Side-chain replacements in a minibinder for a bacterial four-helix bundle protein

The binder covers a mostly helical surface of its target, a bacterial four-helix bundle protein, where leucine and tyrosine side chains lie among charged and polar ones.

Target sequence: MYEPSYKKLLTYKYSVYVYDMNKEFLELFVRGAENMRQRQQMDQAARSSKQCLVEGAMQGTSLKGYIKMIGVSRGSYEELLEDYKDIARLRKIEIWNAEELRRFGKERIFIKDSPKPLPSSPPLPPELGLAVNIMIDLITRTNYLFDQQKKSLEQKFLTDGGFTENLYKKRIEFRKKQNDLRTS

The starting binder has 66 residues and meets this surface with two helices: QEEFDFDALSAFFFEAFDKGYDAYYDRVVSDSSVSDDDFSSAGSVLPDLLLLLDLYFFFPEEEEEE

A model of the two together, with the target as the first chain:
């Protein structure tokens, strides 16, 4: 394997899609000196999320630190999602529900036609309304994946001995205090 | 005899993903409060499947690559 293992993760691949397509969106639709701060903020949100994921995966961060970095990435994408929702609202673009997205969004990203993510980010369509809806769908899919990755990492690392075992014990005790009365 | 079949696992993951995603997406775009309860319930198998995919990515090759 010549590629770092974290680059094969679905969350990493989706983070690259968001980064690339967000940059293309900004170049197409958020232009001019008056929008420079908005472009910088949105570019930074996408970059920071990708970089947090890479940093957590590569540096031998403690289990607690790695899971925290995943959470930070998720929060940054939430901010970016709100930016696209604001663009839709301010430009009077209808945000499609899931059924409409399947019907009108021919460039709906990735998963319907293949068990694997695409090898490269697809181009955005040149029409703003479709592009905004595609970005909202992509970022939302990415956040859904991050929640699943966080859960999978918690399961994997909480079953190991040592530090992980202590964290697992604390997580179990915390969860019992919150909801155990209904399931015991 | 039960060989790890990455392609079958990936296909199963994406099917489970698609079944839970539309409901999650609709809540997000309907401006409902973000609710961890809904996507936790809808994607109950996804963390197990993603864990198996992650294990594959961390151990994709034989140890004796020389």
């Amino acid at each position: 394997m010549y590629e770092p293992s974290y680059k094969k993760l679905l969350t990493y691949k989706y983070s690259v899609y968001v980064y690339d397509m967000n940059k293309e969106f900004l170049e197409l639709f958020v232009r001019g000196a008056e929008n420079m701060r908005q472009r910088q903020q949105m570019d930074q949100a996408a970059r920071s999320s990708k970089q947090c994921l890479v940093e957590g995966a590569m540096q031998g961060t403690s289990l607690k630190g790695y899971i925290k970095m995943i959470g930070v990435s998720r929060g940054s994408y939430e901010e970016l999602l709100e930016d696209y929702k604001d663009i839709a609202r301010l430009r009077k673009i209808e945000i499609w529900n899931a059924e409409e997205l399947r019907r009108f969004g021919k460039e709906r990203i990735f998963i319907k036609d293949s068990p694997k993510p695409l090898p490269s980010s697809p181009p955005l369509p040149p029409e703003l309304g479709l592009a905004v809806n595609i970005m909202i769908d992509l970022i939302t899919r990415t956040n859904y994946l991050f929640d699943q990755q966080k859960k999978s990492l918690e399961q994997k690392f909480l079953t190991d001995g040592g530090f992980t075992e202590n964290l697992y014990k604390k997580r179990i005790e915390f969860r019992k205090k919150q909801n155990d009365l209904r399931t015991s | 005899q039960e060989e790890f079949d990455f392609d079958a696992l990936s296909a199963f993951f994406f099917e489970a993903f698609d079944k839970g995603y539309d409901a999650y997406y609709d809540r997000v775009v309907s401006d409902s409060s973000v609710s961890d309860d809904d996507f936790s319930s809808a994607g109950s198998v996804l963390p197990d499947l993603l864990l198996l995919l992650d294990l594959y990515f961390f151990f994709p090759e034989e140890e004796e690559e020389e």

Nothing here is measured in an assay: the structures and all effects on binding are computed. Each design is made from, and compared with, the parent sequence, meaning the best one so far.

1. How does a design with Gly43 to His, Pro47 to Trp and Phe57 to Gln fare against the parent sequence? Prediction: It fares worse and is set aside. His43 gains a hydrogen bond to target Gln148 and Trp47 rests on target Ser152, but Gln57 gives up the phenyl ring's contacts with target Lys8 and Leu9. The binder shifts, and its Leu50 and Leu51 also lose contacts. These losses may outweigh the gains.

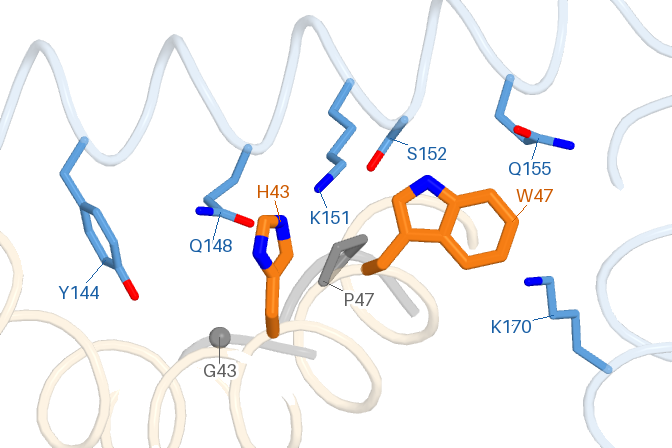
Pro47 to Trp and Gly43 to His near target Gln148 and Ser152, with old side chains gray, new ones orange and target residues blue. The close-ups each come from a single predicted structure, whose polar contacts are dashed; the text counts only contacts that most of the models share.

2. Is a design with Tyr25 to Pro, Phe58 to Tyr and Glu61 to Asp a stronger or weaker binder than the parent sequence? Prediction: Far weaker, with no reliable placement on the target, so it is dropped. In the parent, Tyr25 hydrogen-bonds to the backbone of target Trp96 and lies against Ala98, Leu101 and Thr140, while the other two positions hardly engage. Proline removes that ring and can break the first helix, making it the likeliest cause.

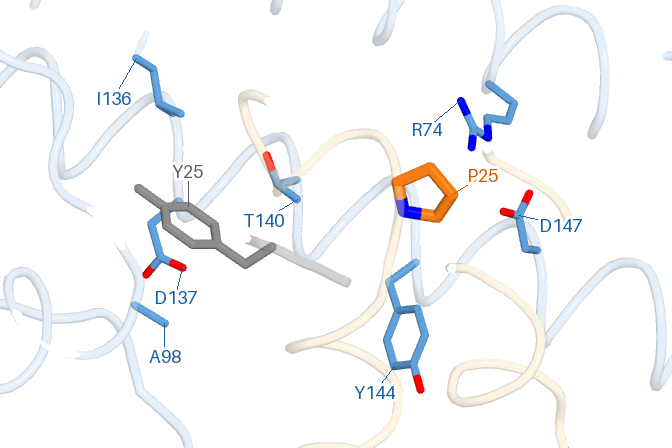
Tyr25 to Pro, overlaid on the parent's pose, near target Ala98, Asp137 and Thr140.

3. True or false: with Tyr21 to Glu, Leu50 to Phe and Phe58 to His, the design binds at least as well as the parent sequence. Prediction: False; it binds far less well, finds no dependable pose and is discarded. Tyr21 hydrogen-bonds to target Asp137 and the Arg141 backbone while pressing against Thr140 and Tyr144. Glutamate would remove the ring and bring a negative charge near Asp137, a plausible penalty, though the other replacements may contribute.

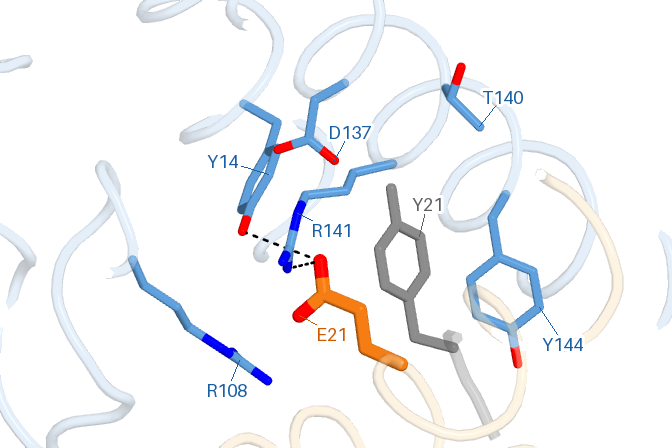
Tyr21 to Glu among target Asp137, Thr140, Arg141 and Tyr144.

4. Does combining Asp22 to Leu, Leu46 to Ser and Pro47 to Asp strengthen the binder's hold? Prediction: No, binding weakens, and the parent sequence stays. Leu22 still touches target Ala98 and Arg102 but cannot form aspartate's salt bridge to the arginine. Ser46 loses leucine's contacts with target Tyr144 and Gln148, and Asp47 finds no lasting partner. The binder shifts, probably suffering from the loss of both charge pairing and nonpolar contact.

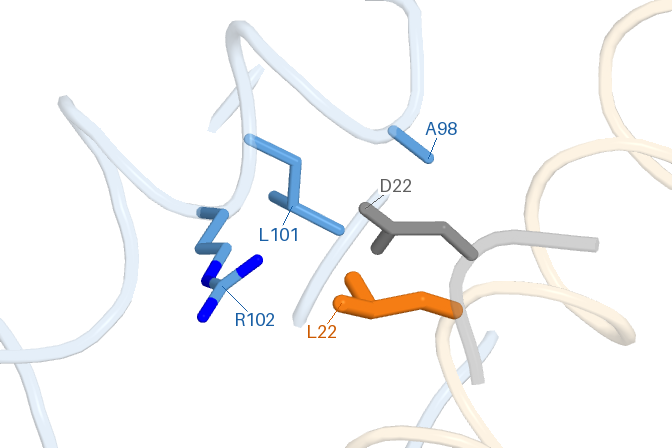
Asp22 to Leu beside target Ala98 and Arg102, with the parent overlaid on the new pose.

5. Were the binder to carry Phe14 to Tyr, Leu46 to Ile and Leu55 to Lys, how would it fare? Prediction: Likely on par with the parent sequence, which is retained. In a shifted pose, Tyr14 keeps the contact with target Leu10 and adds Pro115 and Lys116. Ile46 keeps target Gln148 but loses Tyr144, and position 55 remains unengaged. The small gains and losses may cancel.

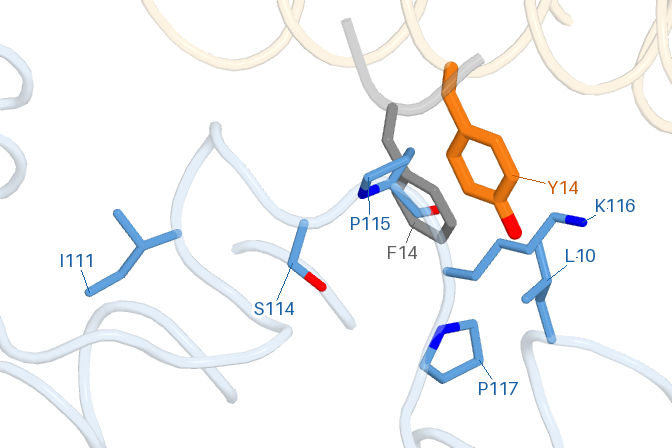
Phe14 to Tyr near target Leu10, Pro115 and Lys116.

6. How would you describe the impact of Tyr24 to Phe, Leu55 to Thr and Phe57 to Leu on binding? Prediction: Positive, most likely, and this design becomes the parent sequence. Lacking the hydroxyl, Phe24 loses a hydrogen bond to target Arg74 but stays against Thr140 and Tyr144. Leu57 only grazes the target. As the binder shifts, Thr55 meets target Leu167, Lys170 and Arg171, and binder Leu52 and Tyr56 reach target Phe174 and Arg171, respectively. This wider footprint may explain the gain, though no single replacement can take the credit.

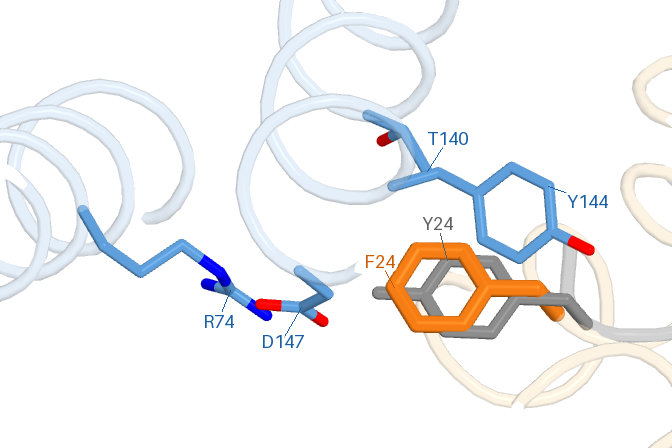
Tyr24 to Phe near target Arg74, Thr140 and Tyr144, with the parent overlaid on the new pose.

7. How does a design with Ser30 to Leu, Pro47 to Ala and Glu66 to Gln compare with the parent sequence? Prediction: It fares worse and is not kept. Leu30 gains contacts with target Ile95 and Asn97, Ala47 touches target Lys151 and Ser152 as proline does, and position 66 stays free. Elsewhere, binder Asp18 loses its salt bridge to target Arg141. That may matter, but contacts at the replaced positions do not explain the result.

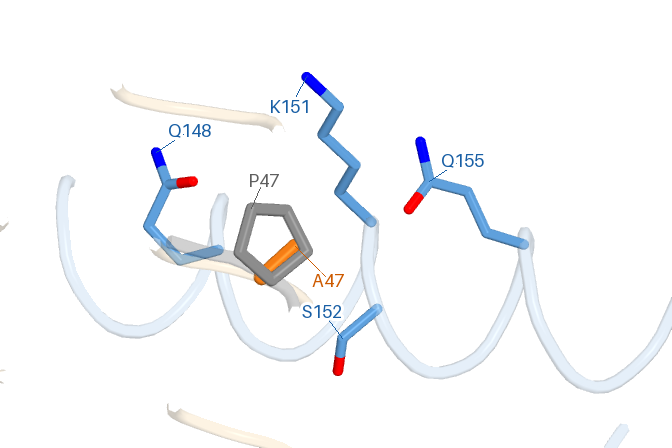
Pro47 to Ala beside target Lys151 and Ser152.

8. Do Asp7 to Glu, Pro47 to Ile and Leu52 to Phe make a stronger or weaker binder? Prediction: Far weaker, so the parent sequence stands. Despite keeping the charge, Glu7 loses the salt bridge to target Lys116. Position 47 moves from target Lys151 and Ser152 to Gln148 and Gln149, and position 52 from target Phe174 to Leu167. Binder Phe14, Leu46 and Leu50 all lose contacts, suggesting that the bulkier side chains unseat the helices.

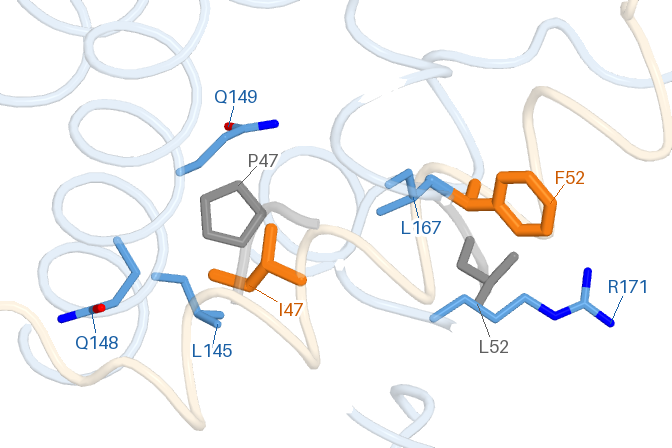
Pro47 to Ile and Leu52 to Phe near target Gln148, Gln149 and Leu167, with the parent overlaid on the new pose.

9. True or false: with Gly43 to Asn, Ser44 to Asp and Phe58 to Met, the design binds at least as well as the parent sequence. Prediction: True; it binds better and becomes the parent sequence. Where glycine has no stable contact, Asn43 hydrogen-bonds to target Tyr144 and Gln148, with a backbone hydrogen bond to Lys151. Asp44, like serine, stays unengaged. Met58 keeps target Ser5 and Leu9 but loses Tyr6, Thr164 and Leu167. An amide both donates and accepts hydrogen bonds, so Asn43 is a plausible source of the gain, although it is not tested alone.

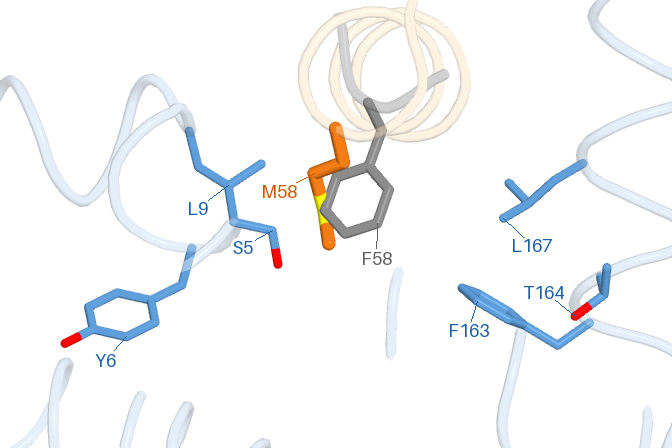
Phe58 to Met near target Ser5, Tyr6, Leu9 and Leu167.

10. Do Asp5 to Asn, Leu53 to Gln and Met58 to Val tighten the binder's grip? Prediction: No, binding gets much weaker, and the design is dropped. Gln53 trades nonpolar contact with target Leu10 for a hydrogen bond to the Lys8 backbone, and the shorter Val58 leaves target Ser5 and Leu9. Position 5 has no partner either way. The shifted binder gains contacts elsewhere, apparently not enough to make up for those at the two leucines.

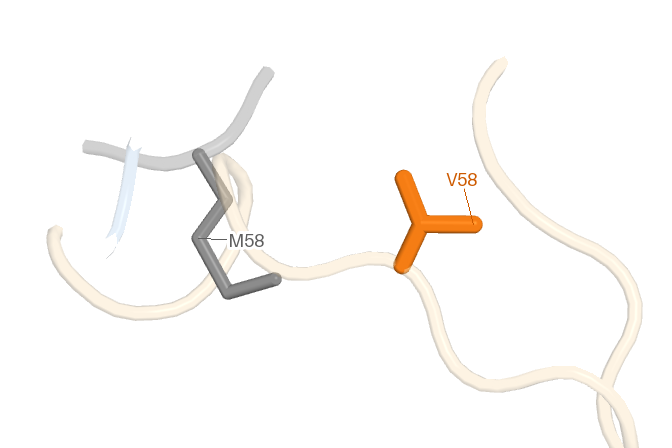
Met58 to Val, with the parent overlaid on the new pose and no target residue close enough to draw.

11. Were the binder to carry Asp18 to Phe, Pro47 to Lys and Leu50 to Met, how would it fare? Prediction: Likely far worse, with no trustworthy pose, so the parent sequence remains. Asp18 forms salt bridges with target Arg102 and Arg141, which phenylalanine cannot do. Pro47 sits against target Lys151, where another lysine could be repelled, and Leu50 fits against target Leu145, Gln148 and Gln149. Any of the three changes could contribute.

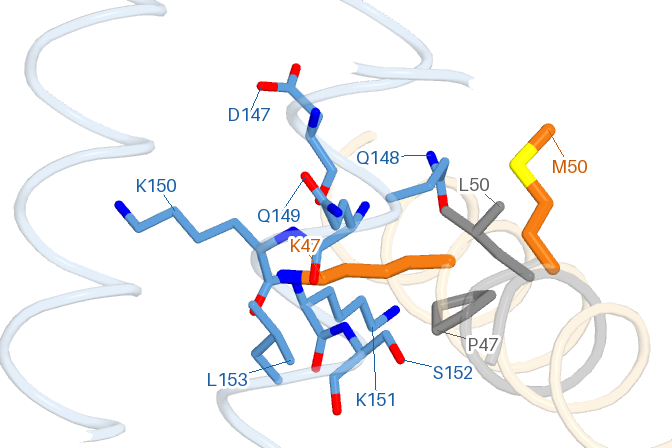
Leu50 to Met and Pro47 to Lys, overlaid on the parent's pose, near target Gln148, Gln149 and Lys151.

12. What is the impact of Ser10 to Arg, Phe12 to Ala and Ser30 to Leu on binding? Prediction: Strongly negative, most likely, and none is carried forward. Arg10 loses serine's contact with target Pro115, and Ala12 loses a glancing contact with target Phe174, which Leu30 now meets. In this shifted pose, binder Tyr21 and Asp22 lose polar links to target Arg141 and Arg102, respectively. Arginine may be too large for serine's place, but the cause is uncertain.

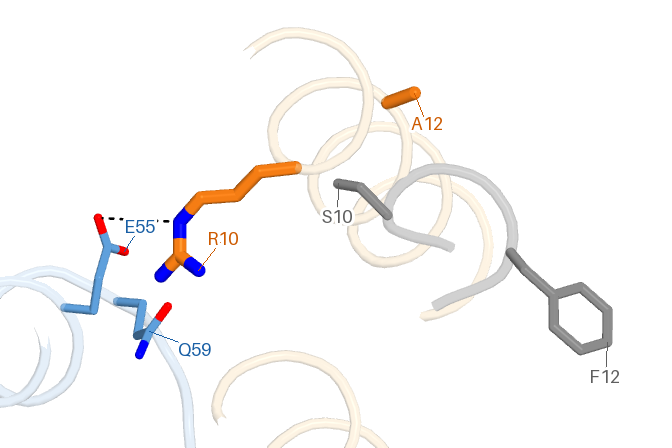
Ser10 to Arg and Phe12 to Ala near target Glu55 and Gln59, with the parent overlaid on the new pose.

13. How does a design with Asp18 to Pro, Phe24 to Tyr and Leu46 to Pro fare against the parent sequence? Prediction: It fares far worse and is set aside. The binder sits differently, with Tyr24 hydrogen-bonding to target Arg74 and Asp147. Pro18 forfeits the arginine salt bridges, and Pro46 loses target Tyr144 and Gln148. Since the starting binder accommodates Tyr24, a proline in each helix is the likelier problem.

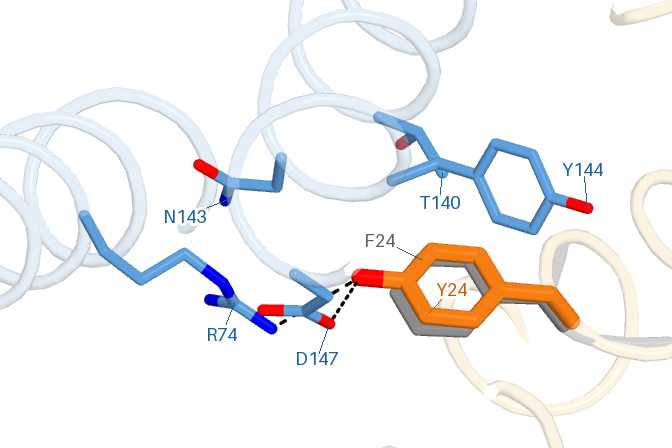
Phe24 to Tyr among target Arg74, Thr140, Tyr144 and Asp147.

14. Is the binder stronger or weaker with Phe24 to Val, Met58 to Ser and Glu61 to Asp? Prediction: Far weaker, with no reliable placement, and the parent sequence stays. Phe24 covers target Thr140, Asn143 and Tyr144, Met58 touches target Ser5 and Leu9, and Glu61 forms a salt bridge with target Arg171. Each replacement is shorter and may fail to reach these partners.

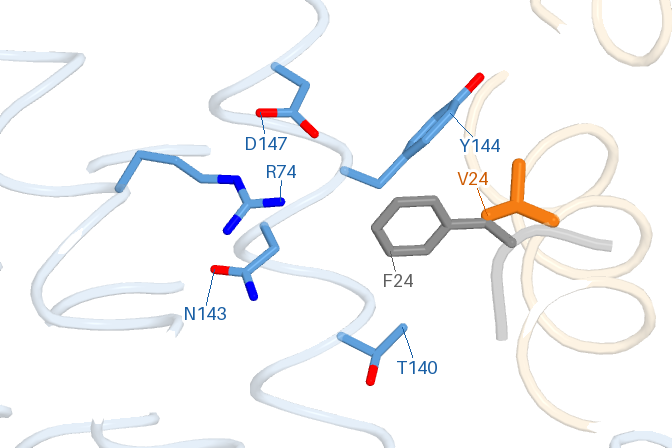
Phe24 to Val near target Thr140, Asn143 and Tyr144.

15. True or false: with Phe17 to Leu, Ala42 to Ile and Leu57 to Ser, the design binds at least as well as the parent sequence. Prediction: False; it binds far less well, cannot be placed with confidence and is discarded. Phe17 nestles among target Ile111, Arg141, Tyr144 and Leu145, whereas binder Ala42 and Leu57 only brush the surface. Leucine may fill the ring's space poorly, although Ile42 could also crowd target Tyr144.

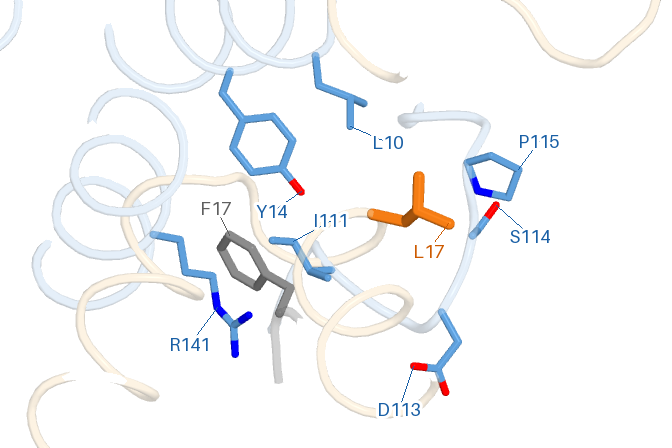
Phe17 to Leu, overlaid on the parent's pose, near target Leu10, Ile111 and Arg141.

16. Do Val28 to Tyr, Asn43 to Ser and Met58 to Tyr strengthen the binder's hold? Prediction: No, binding gets much weaker, and the parent sequence is kept. Tyr28 retains a backbone hydrogen bond to target Lys85 but loses valine's contact with Thr140. The shorter Ser43 loses the hydrogen bonds to target Tyr144, Gln148 and Lys151. Tyr58 keeps target Ser5 and Leu9 and adds Tyr6, so the losses at positions 28 and 43 seem the better explanation.

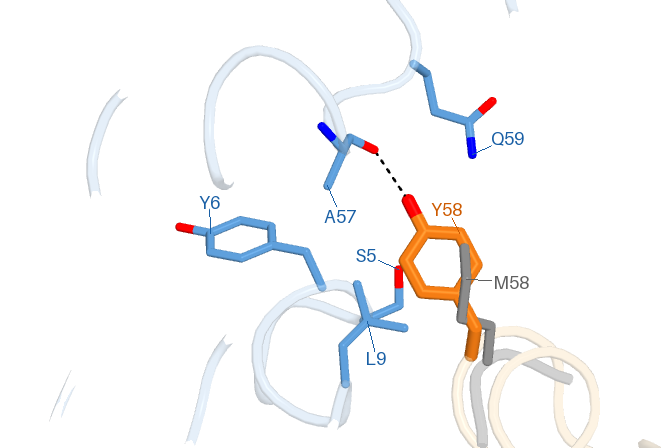
Met58 to Tyr near target Ser5, Tyr6 and Leu9, with the parent overlaid on the new pose.

The best overall is design 9, predicted to bind far better than the start. It carries Phe24, Thr55 and Leu57 from design 6, plus Asn43, Asp44 and Met58.

Final sequence: QEEFDFDALSAFFFEAFDKGYDAFYDRVVSDSSVSDDDFSSANDVLPDLLLLLDTYLMFPEEEEEE

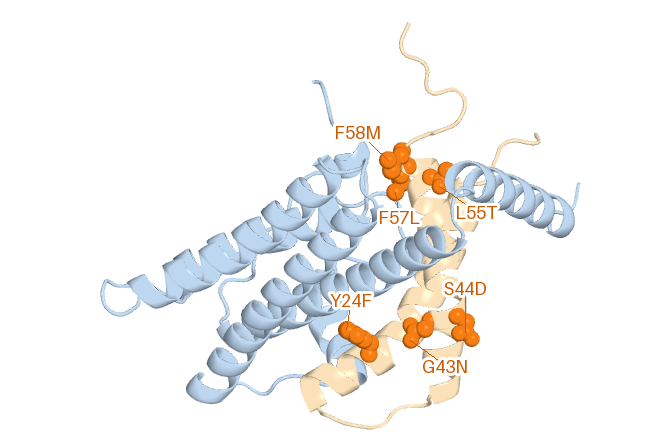
The final complex, with the target pale blue, the binder pale orange and side chains that differ from the start as orange spheres.

On the binder's first helix, the predictions favor aromatic rings at positions 17, 21, 24 and 25, covering the target around Thr140, Arg141 and Tyr144. Beside them, they favor acidic side chains at 18 and 22 to pair with the target's arginines. On the second helix, they favor an amide at 43 for target Tyr144 and Gln148, proline at 47, and nonpolar side chains at 46, 50, 53 and 58, with binder Leu52 and Thr55 extending the interface to target Phe174 and Leu167.

Because the replacements come in groups, these preferences are inferences. The predictions argue against new prolines within the helices, shrinking the central aromatic rings, removing the salt bridges, and trading nonpolar contacts at target Leu9 and Leu10 for polar ones.